# Antibody side chains against a bacterial GIY-YIG domain-containing protein

The target is a bacterial GIY-YIG domain-containing protein, possibly a single domain of it.

Target sequence: MYWIHRIGTFFNDEPGNYILAKEVEAGSWEAVYIGHTASLQKQLVDPEKEACAKQNGATHVHVHSTPTGESRRAAEQIDLVAKWRPVCNE

Starting antibody Fv: VH: EVQLLESGGGLVQPGGSLRLSCAASGFTFDNYAMSWVRQAPGKGLEWVSAIDSEGDKTYYADSVKGRFTISRDNSKNTLYLQMNSLRAEDTAVYYCARKGWFGIGYFDLWGRGTLVTVSS VL: QSVLTQPPSVSAAPGQKVTISCSGSSSNLGDSGFSWYQQLPGTAPKLLIYDNKYRPSGIPDRFSGSKSGTSATLGITGLQTGDEADYYCGTFDYSLLAQVFGGGTKLTVL

Computed backbone of the complex, before any changes:
């Protein structure tokens, strides 16, 4: 289950997957960047991904806290990237 | 065109109150966490408080906990700092600062500051 | 209380290089990455470096940053008289949920 927050939200120190998104219609989202992290609180992102997400109009982050491990978070990211083909995932 | 402009500073007696405002323009205010950072005359930078983009979570320096309240009104593109029970050591220039998007530990835009003087 | 320690002052001649150190007092410091700010006399701070080594747009590459453990270093090459300013390091302490700044370093270009 993904929770929707505005970019700039403070998260607890939990591992998870995240989707930077823009709203294209009410309740309808376009994925801009998809990642995973050991800490949602730190939100570790490269400068070029930040710039790309800004240029492409991201406003929200969808998060799924996944305490099960790095390999499962990486697999979830791969599946989501393949499905949504976000512009900022090279 | 991108700017932050603080207001509401002034002279106040110890135990008094002030409310600072920070008007944001030229960017989507709702996308950013915000902070107040202060600087006493001739001294270094001291972080005061932070608020996330939705206004849900707030953090405070120990020196101001229980006396200061950070808030925001995203419909007005404005950040606030309510300062109560003011003390002489609260005398400083107060800066409004925008936190960068990804990560908590840096401020990529600063206002010009507003001076608060607490003196009897 | 977490502390970032900077030398109070550094100086060098125009065209030379200088480094400014920022030493953390505990192992919690630096997890969010270090940032550096320039404060020219009578002005607000300006971001020079974020996340240890990245420059925002408009900051020339003669400004550089690095991190080693809980310590950070700002490097400035090709010093100009306009670089005379106070320089602050900063990072977020996740155990205290608080931003921490160093005490500042005054750079004099002689």
């Amino acid at each position: 289950m993904y929770w929707i927050h505005r970019i700039g939200t403070f998260f607890n120190d939990e591992p998870g997957n995240y989707i930077l998104a823009k709203e294209v219609e009410a309740g309808s989202w376009e994925a801009v960047y998809i990642g995973h992290t050991a800490s949602l609180q730190k939100q570790l992102v490269d400068p070029e991904k930040e710039a790309c997400a800004k240029q492409n109009g991201a406003t929200h982050v969808h998060v799924h806290s996944t305490p099960t491990g790095e390999s499962r978070r990486a697999a979830e990211q791969i599946d989501l990237v393949a499905k949504w083909r976000p512009v900022c995932n090279e | 065109e991108v700017q932050l402009l603080e207001s509401g500073g002034g002279l106040v007696q110890p135990g008094g109150s002030l409310r600072l405002s920070c008007a944001a323009s030229g960017f989507t205010f709702d996308n950013y966490a915000m902070s107040w950072v202060r600087q006493a005359p001739g001294k270094g930078l001291e972080w005061v408080s932070a608020i996330d983009s939705e206004g849900d979570k707030t953090y405070y320096a120990d020196s101001v906990k229980g006396r200061f309240t950070i808030s925001r009104d995203n419909s007005k593109n404005t950040l606030y700092l309510q300062m109560n029970s003011l003390r002489a050591e609260d005398t400083a220039v107060y800066y409004c600062a925008r936190k960068g998007w990804f990560g908590i530990g840096y401020f990529d835009l600063w206002g010009r500051g507003t001076l608060v003087t607490v003196s009897s | 209380q977490s502390v970032l320690t900077q030398p109070p002052s550094v100086s060098a001649a125009p065209g030379q290089k200088v480094t400014i150190s920022c030493s953390g007092s505990s192992s919690n410091l630096g997890d969010s990455g270090f940032s550096w700010y320039q404060q020219l006399p009578g002005t607000a701070p300006k971001l020079l470096i974020y996340d240890n080594k990245y420059r925002p747009s408009g900051i020339p590459d003669r400004f550089s940053g690095s991190k080693s453990g809980t310590s950070a270093t700002l490097g400035i090459t090709g010093l100009q008289t306009g670089d005379e300013a106070d320089y602050y390091c900063g990072t977020f302490d996740y155990s205290l949920l608080a931003q921490v700044f160093g005490g500042g370093t005054k750079l004099t270009v002689l």

All structures and binding effects here were computed, not measured.

## The light-chain edge and CDR-H3

The first variant was L:G33K in CDR-L1, where glycine made no steady target contact. (H: and L: mark the antibody's chains, each numbered sequentially; unprefixed residues are the target's.) Predicted affinity was much higher, and this became the incumbent, the design to beat. L:Lys33 hydrogen-bonded to Gln43, probably because its long side chain spanned a gap that glycine could not.

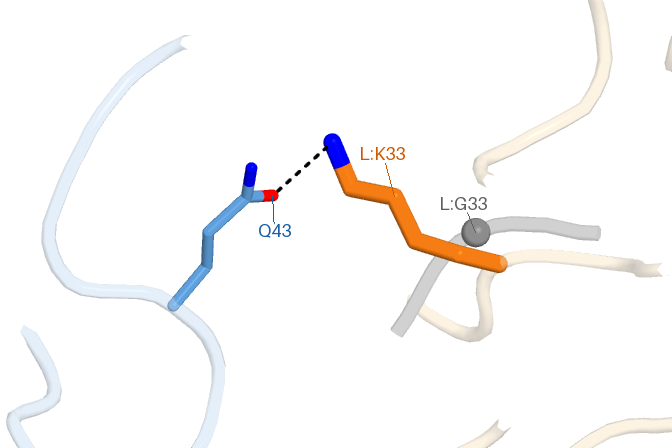
L:G33K beside Gln43, with the old side chain gray, the new one orange and target residues blue. Throughout, dashed lines are the polar contacts of just the one model drawn; the description keeps to bonds found in a majority of the models.

Next came H:A33G + H:F102L + L:D51S. H:Ala33 had rested on Phe10, H:Phe102 on Ile7, Leu20, Val45 and Glu50, while L:Asp51 grazed Gln43 and Pro47. The combination was predicted to be beneficial and became the incumbent. H:Gly33 only brushed Gly8, H:Leu102 kept Ile7 and Glu50, and L:Ser51 packed against Pro47 and hydrogen-bonded to Gln43. L:Tyr54 gained packing and a hydrogen bond with Glu48, while the bonds from L:Lys33 to Gln43 and L:Tyr94 to the Lys42 backbone disappeared. Smaller side chains may have let the interface resettle, but no swap could be credited alone.

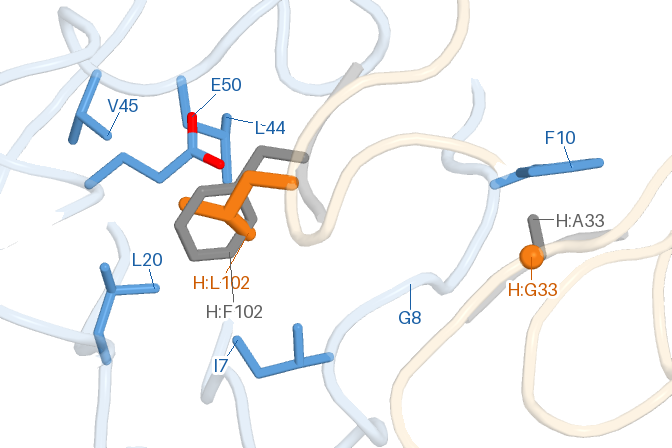
H:F102L and H:A33G, with Ile7, Gly8, Phe10, Leu20, Val45 and Glu50.

## The stretch from Arg6 to Phe10

In H:D30K + H:I51F + H:E54V, the old H:Asp30 and H:Glu54 both lay against Arg6, the glutamate also bonding to its backbone; H:Ile51 hardly reached Phe10. Predicted affinity fell sharply, and no reliable binding mode emerged. Replacing acids with lysine and valine beside an arginine plausibly spoiled the charge match, though the bulkier H:Phe51 could also have contributed.

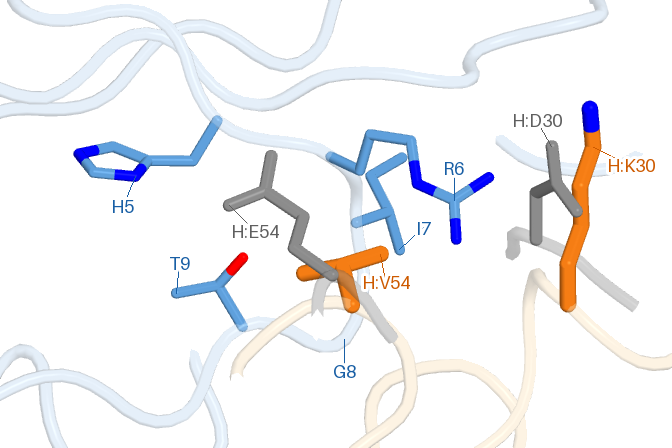
H:E54V and H:D30K near target residues His5 to Thr9.

H:N31S + H:D52F + H:S53L changed neighboring contacts. H:Asn31 had hydrogen-bonded to Arg6, H:Asp52 to the Phe10 backbone, and H:Ser53 to the backbone of Ile7, Gly8 and Thr9. The set was predicted to be strongly deleterious, and the complex could not be modelled with confidence. Phenylalanine and leucine side chains cannot hydrogen-bond to an exposed backbone, which offered one explanation.

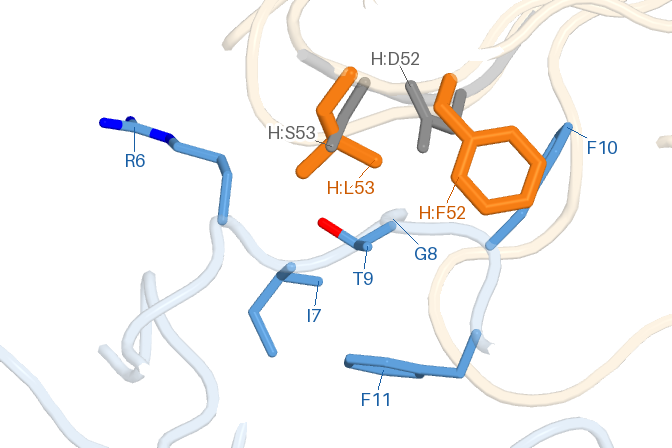
H:S53L and H:D52F laid onto the earlier design's pose, beside Arg6 to Phe11.

## CDR-L3 and the Gln41 loop

L:L97S replaced a leucine that only skimmed Gln41. Predicted affinity was essentially unchanged, and the incumbent stayed. Serine was equally peripheral, suggesting that this position contributed little.

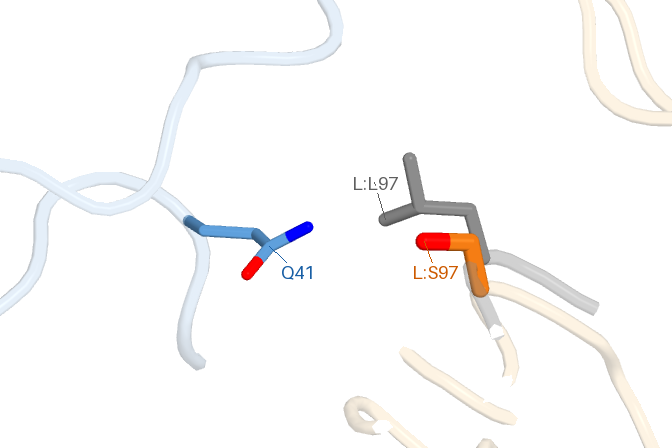
L:L97S near Gln41.

L:Y94K removed a ring that lay against Gln41 and Lys42. This swap was predicted to be deleterious. L:Lys94 formed a salt bridge with Asp13, and H:Ile104 picked up contacts with Gln41 and Lys42, but these apparently did not make up for the tyrosine's packing.

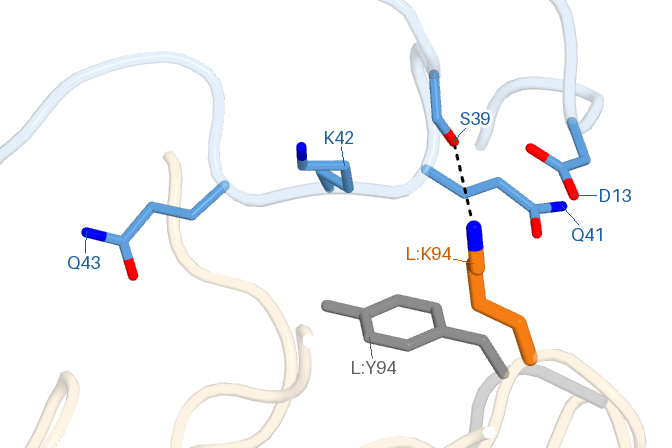
L:Y94K with Asp13, Gln41, Lys42 and Gln43.

L:Y94V exchanged the same ring for a small branched side chain. Predicted affinity was far lower. Valine still touched Gln41 and Lys42 and added Asp13, while H:Ile104 reached Gln41, so the contacts did not explain the size of the loss. Both replacements were consistent with a preference for tyrosine's broad, flat surface.

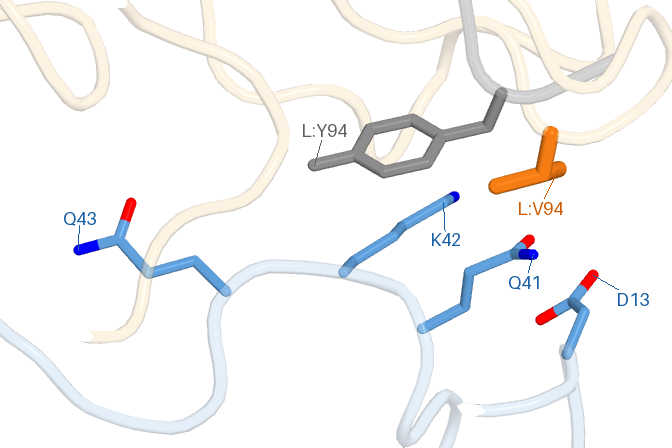
L:Y94V with Asp13, Gln41, Lys42 and Gln43.

## The heavy-chain face

H:S53R altered only the serine that nestled against Gly8 and bonded to the surrounding backbone. A large drop in predicted affinity followed, with no trustworthy pose. Arginine can donate hydrogen bonds but was probably too long for this spot, as leucine may have been too bulky earlier.

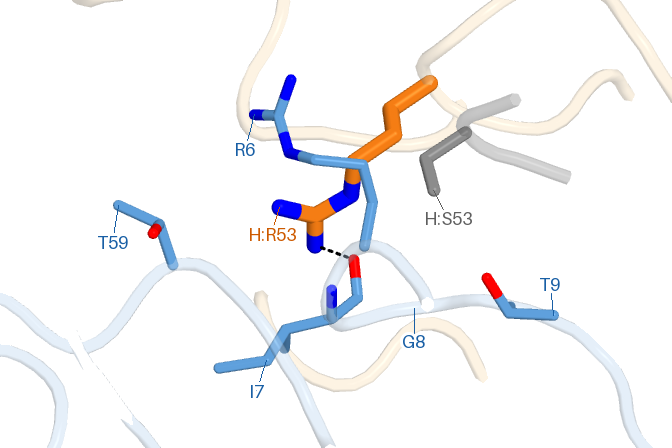
H:S53R beside Arg6, Ile7, Gly8, Thr9 and Thr59.

H:W101H shrank the CDR-H3 tryptophan that covered Ile7, Glu50, Ala53, Lys54 and Ala58. It was predicted to be highly deleterious, leaving the docking uncertain. Histidine's smaller, more polar ring presumably could not cover the surface between the Ile7 loop and the helix.

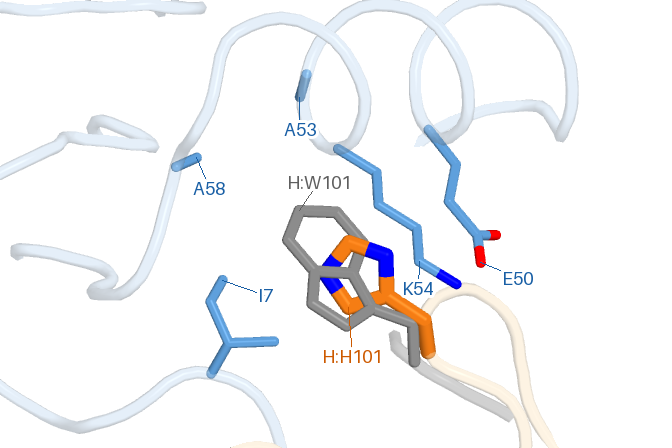
H:W101H laid onto the earlier design's pose, with Ile7, Glu50, Ala53, Lys54 and Ala58.

H:Y59K replaced a CDR-H2 tyrosine lying against Phe10. The swap was predicted to be neutral and was not kept. Lysine also packed on Phe10, probably through its methylene groups, while H:Lys57 gained a bond to the Phe10 backbone and H:Ile104 met Gln43. An aromatic ring seemed optional here.

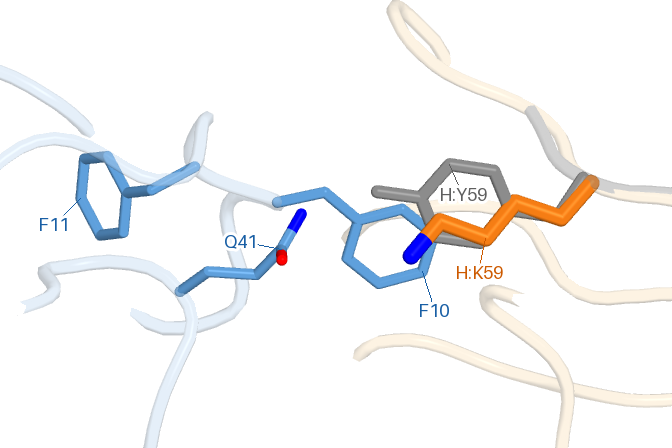
H:Y59K with Phe10, Phe11 and Gln41.

## Around Arg6 and Lys42

H:N31M exchanged the CDR-H1 asparagine that hydrogen-bonded to Arg6. Predicted affinity was higher, making this variant the incumbent. Methionine packed against Arg6 and Thr59, both on strands, and H:Asp30 now formed a salt bridge with Arg6. The flexible nonpolar side chain may have added buried surface while leaving the arginine's charged tip to the aspartate.

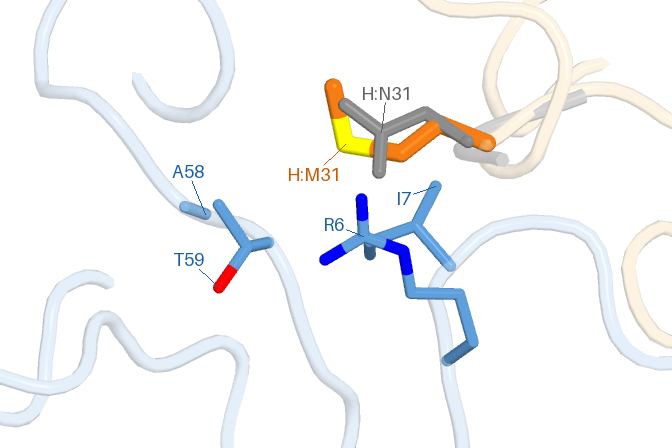
H:N31M with Arg6, Ile7, Ala58 and Thr59.

H:D30Y then replaced that salt-bridging aspartate. Predicted affinity declined. Tyrosine lay against Arg6, but the charge pair was gone and H:Met31 lost its own Arg6 contact. The ring was apparently a poor trade for the two.

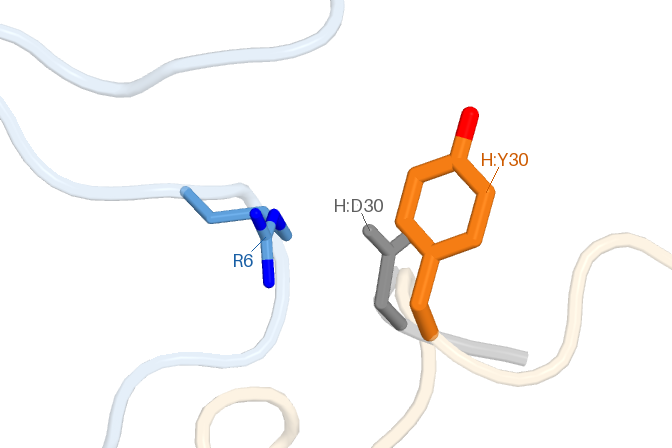
H:D30Y beside Arg6.

L:D31N removed the charge from a CDR-L1 aspartate paired with Lys42. Here the prediction was deleterious. Asparagine held no lasting target contact, and since the two side chains are similar in shape, charge was the likely cause.

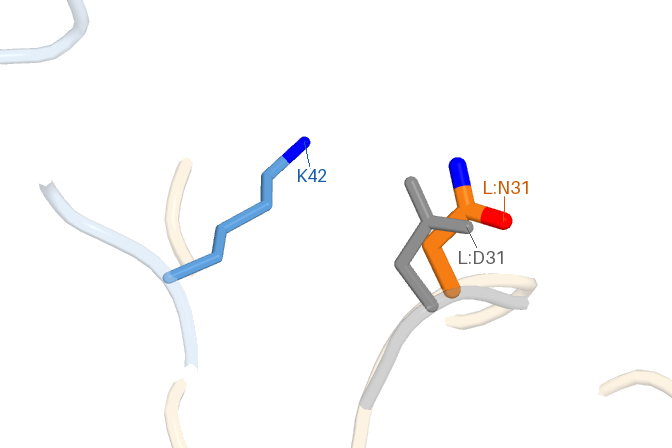
L:D31N beside Lys42.

## CDR-H2, CDR-H3 and their light-chain neighbors

H:D52L + H:W101N + L:D31K changed the aspartate against Thr9 and Phe10, the tryptophan on the helix, and the partner of Lys42. Predicted affinity was much lower, and no dependable complex was obtained. Lost backbone bonding, lost packing and repulsion from Lys42 were all plausible, but could not be separated.

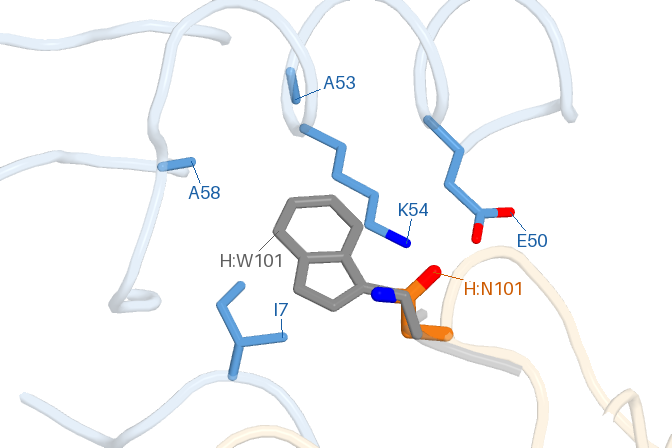
H:W101N laid onto the earlier design's pose, with Ile7, Glu50, Ala53, Lys54 and Ala58.

H:I51V trimmed an isoleucine in marginal contact with Phe10. The predicted effect was neutral, so the incumbent remained. Valine was just as marginal, and the missing methyl group probably mattered little.

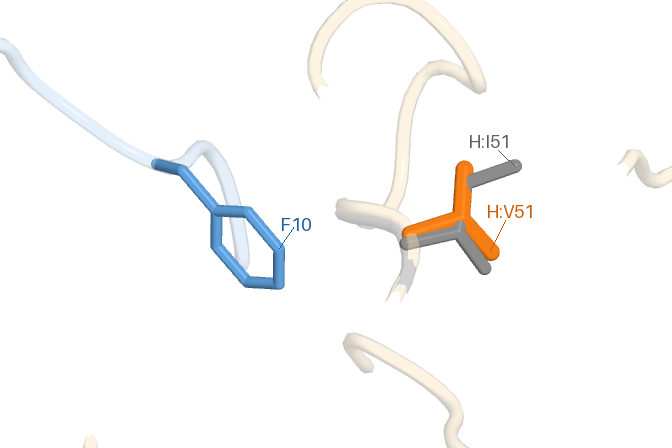
H:I51V near Phe10.

H:W101L + H:Y106H + L:S51L replaced the same tryptophan, a tyrosine grazing Glu50, and the serine against Pro47. Together they were predicted to be severely deleterious, with no well-defined pose. Losing tryptophan was the leading suspect given H:W101H, although the other swaps were never tested alone.

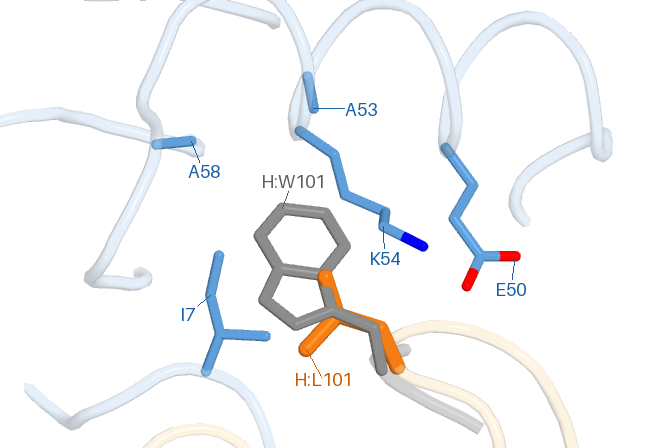
H:W101L with Ile7, Glu50, Ala53, Lys54 and Ala58.

## What the target wants from a binder

The best design carried L:G33K + H:A33G + H:F102L + L:D51S + H:N31M. Its interface was modelled with confidence, and its predicted affinity was far higher than the start's.

Final sequence: VH: EVQLLESGGGLVQPGGSLRLSCAASGFTFDMYGMSWVRQAPGKGLEWVSAIDSEGDKTYYADSVKGRFTISRDNSKNTLYLQMNSLRAEDTAVYYCARKGWLGIGYFDLWGRGTLVTVSS VL: QSVLTQPPSVSAAPGQKVTISCSGSSSNLGDSKFSWYQQLPGTAPKLLIYSNKYRPSGIPDRFSGSKSGTSATLGITGLQTGDEADYYCGTFDYSLLAQVFGGGTKLTVL

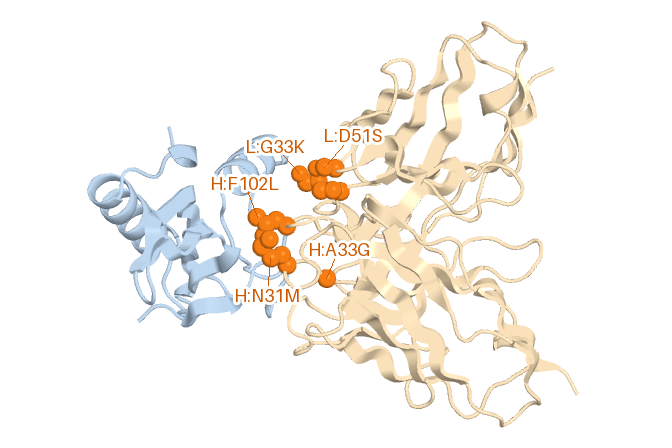
The final complex, with the target pale blue, the binder pale orange and side chains that differ from the start as orange spheres.

The predictions favored a large aromatic at H:Trp101, spanning Ile7 and the helix, with H:Leu102 alongside on Ile7, Leu20 and Glu50. The Ile7–Phe10 backbone suited small hydrogen-bonding side chains, H:Ser53 and probably H:Asp52. Phe10 was enclosed by heavy-chain residues, among which position H:59 accepted tyrosine or lysine.

The target's basic residues were best met by acids: H:Asp30 at Arg6, with nonpolar H:Met31 beside it, and L:Asp31 at Lys42. Tyrosine was preferred at L:94 against Gln41 and Lys42, while L:Tyr50, L:Ser51 and L:Tyr54 covered Pro47. Lysine at L:33 gave a large predicted gain, although its bond to Gln43 did not persist.

The predictions argued against shrinking H:Trp101, enlarging H:Ser53, neutralizing either salt bridge or giving up the L:Tyr94 ring, even for a new charge pair. The peripheral swaps H:I51V and L:L97S offered no predicted advantage.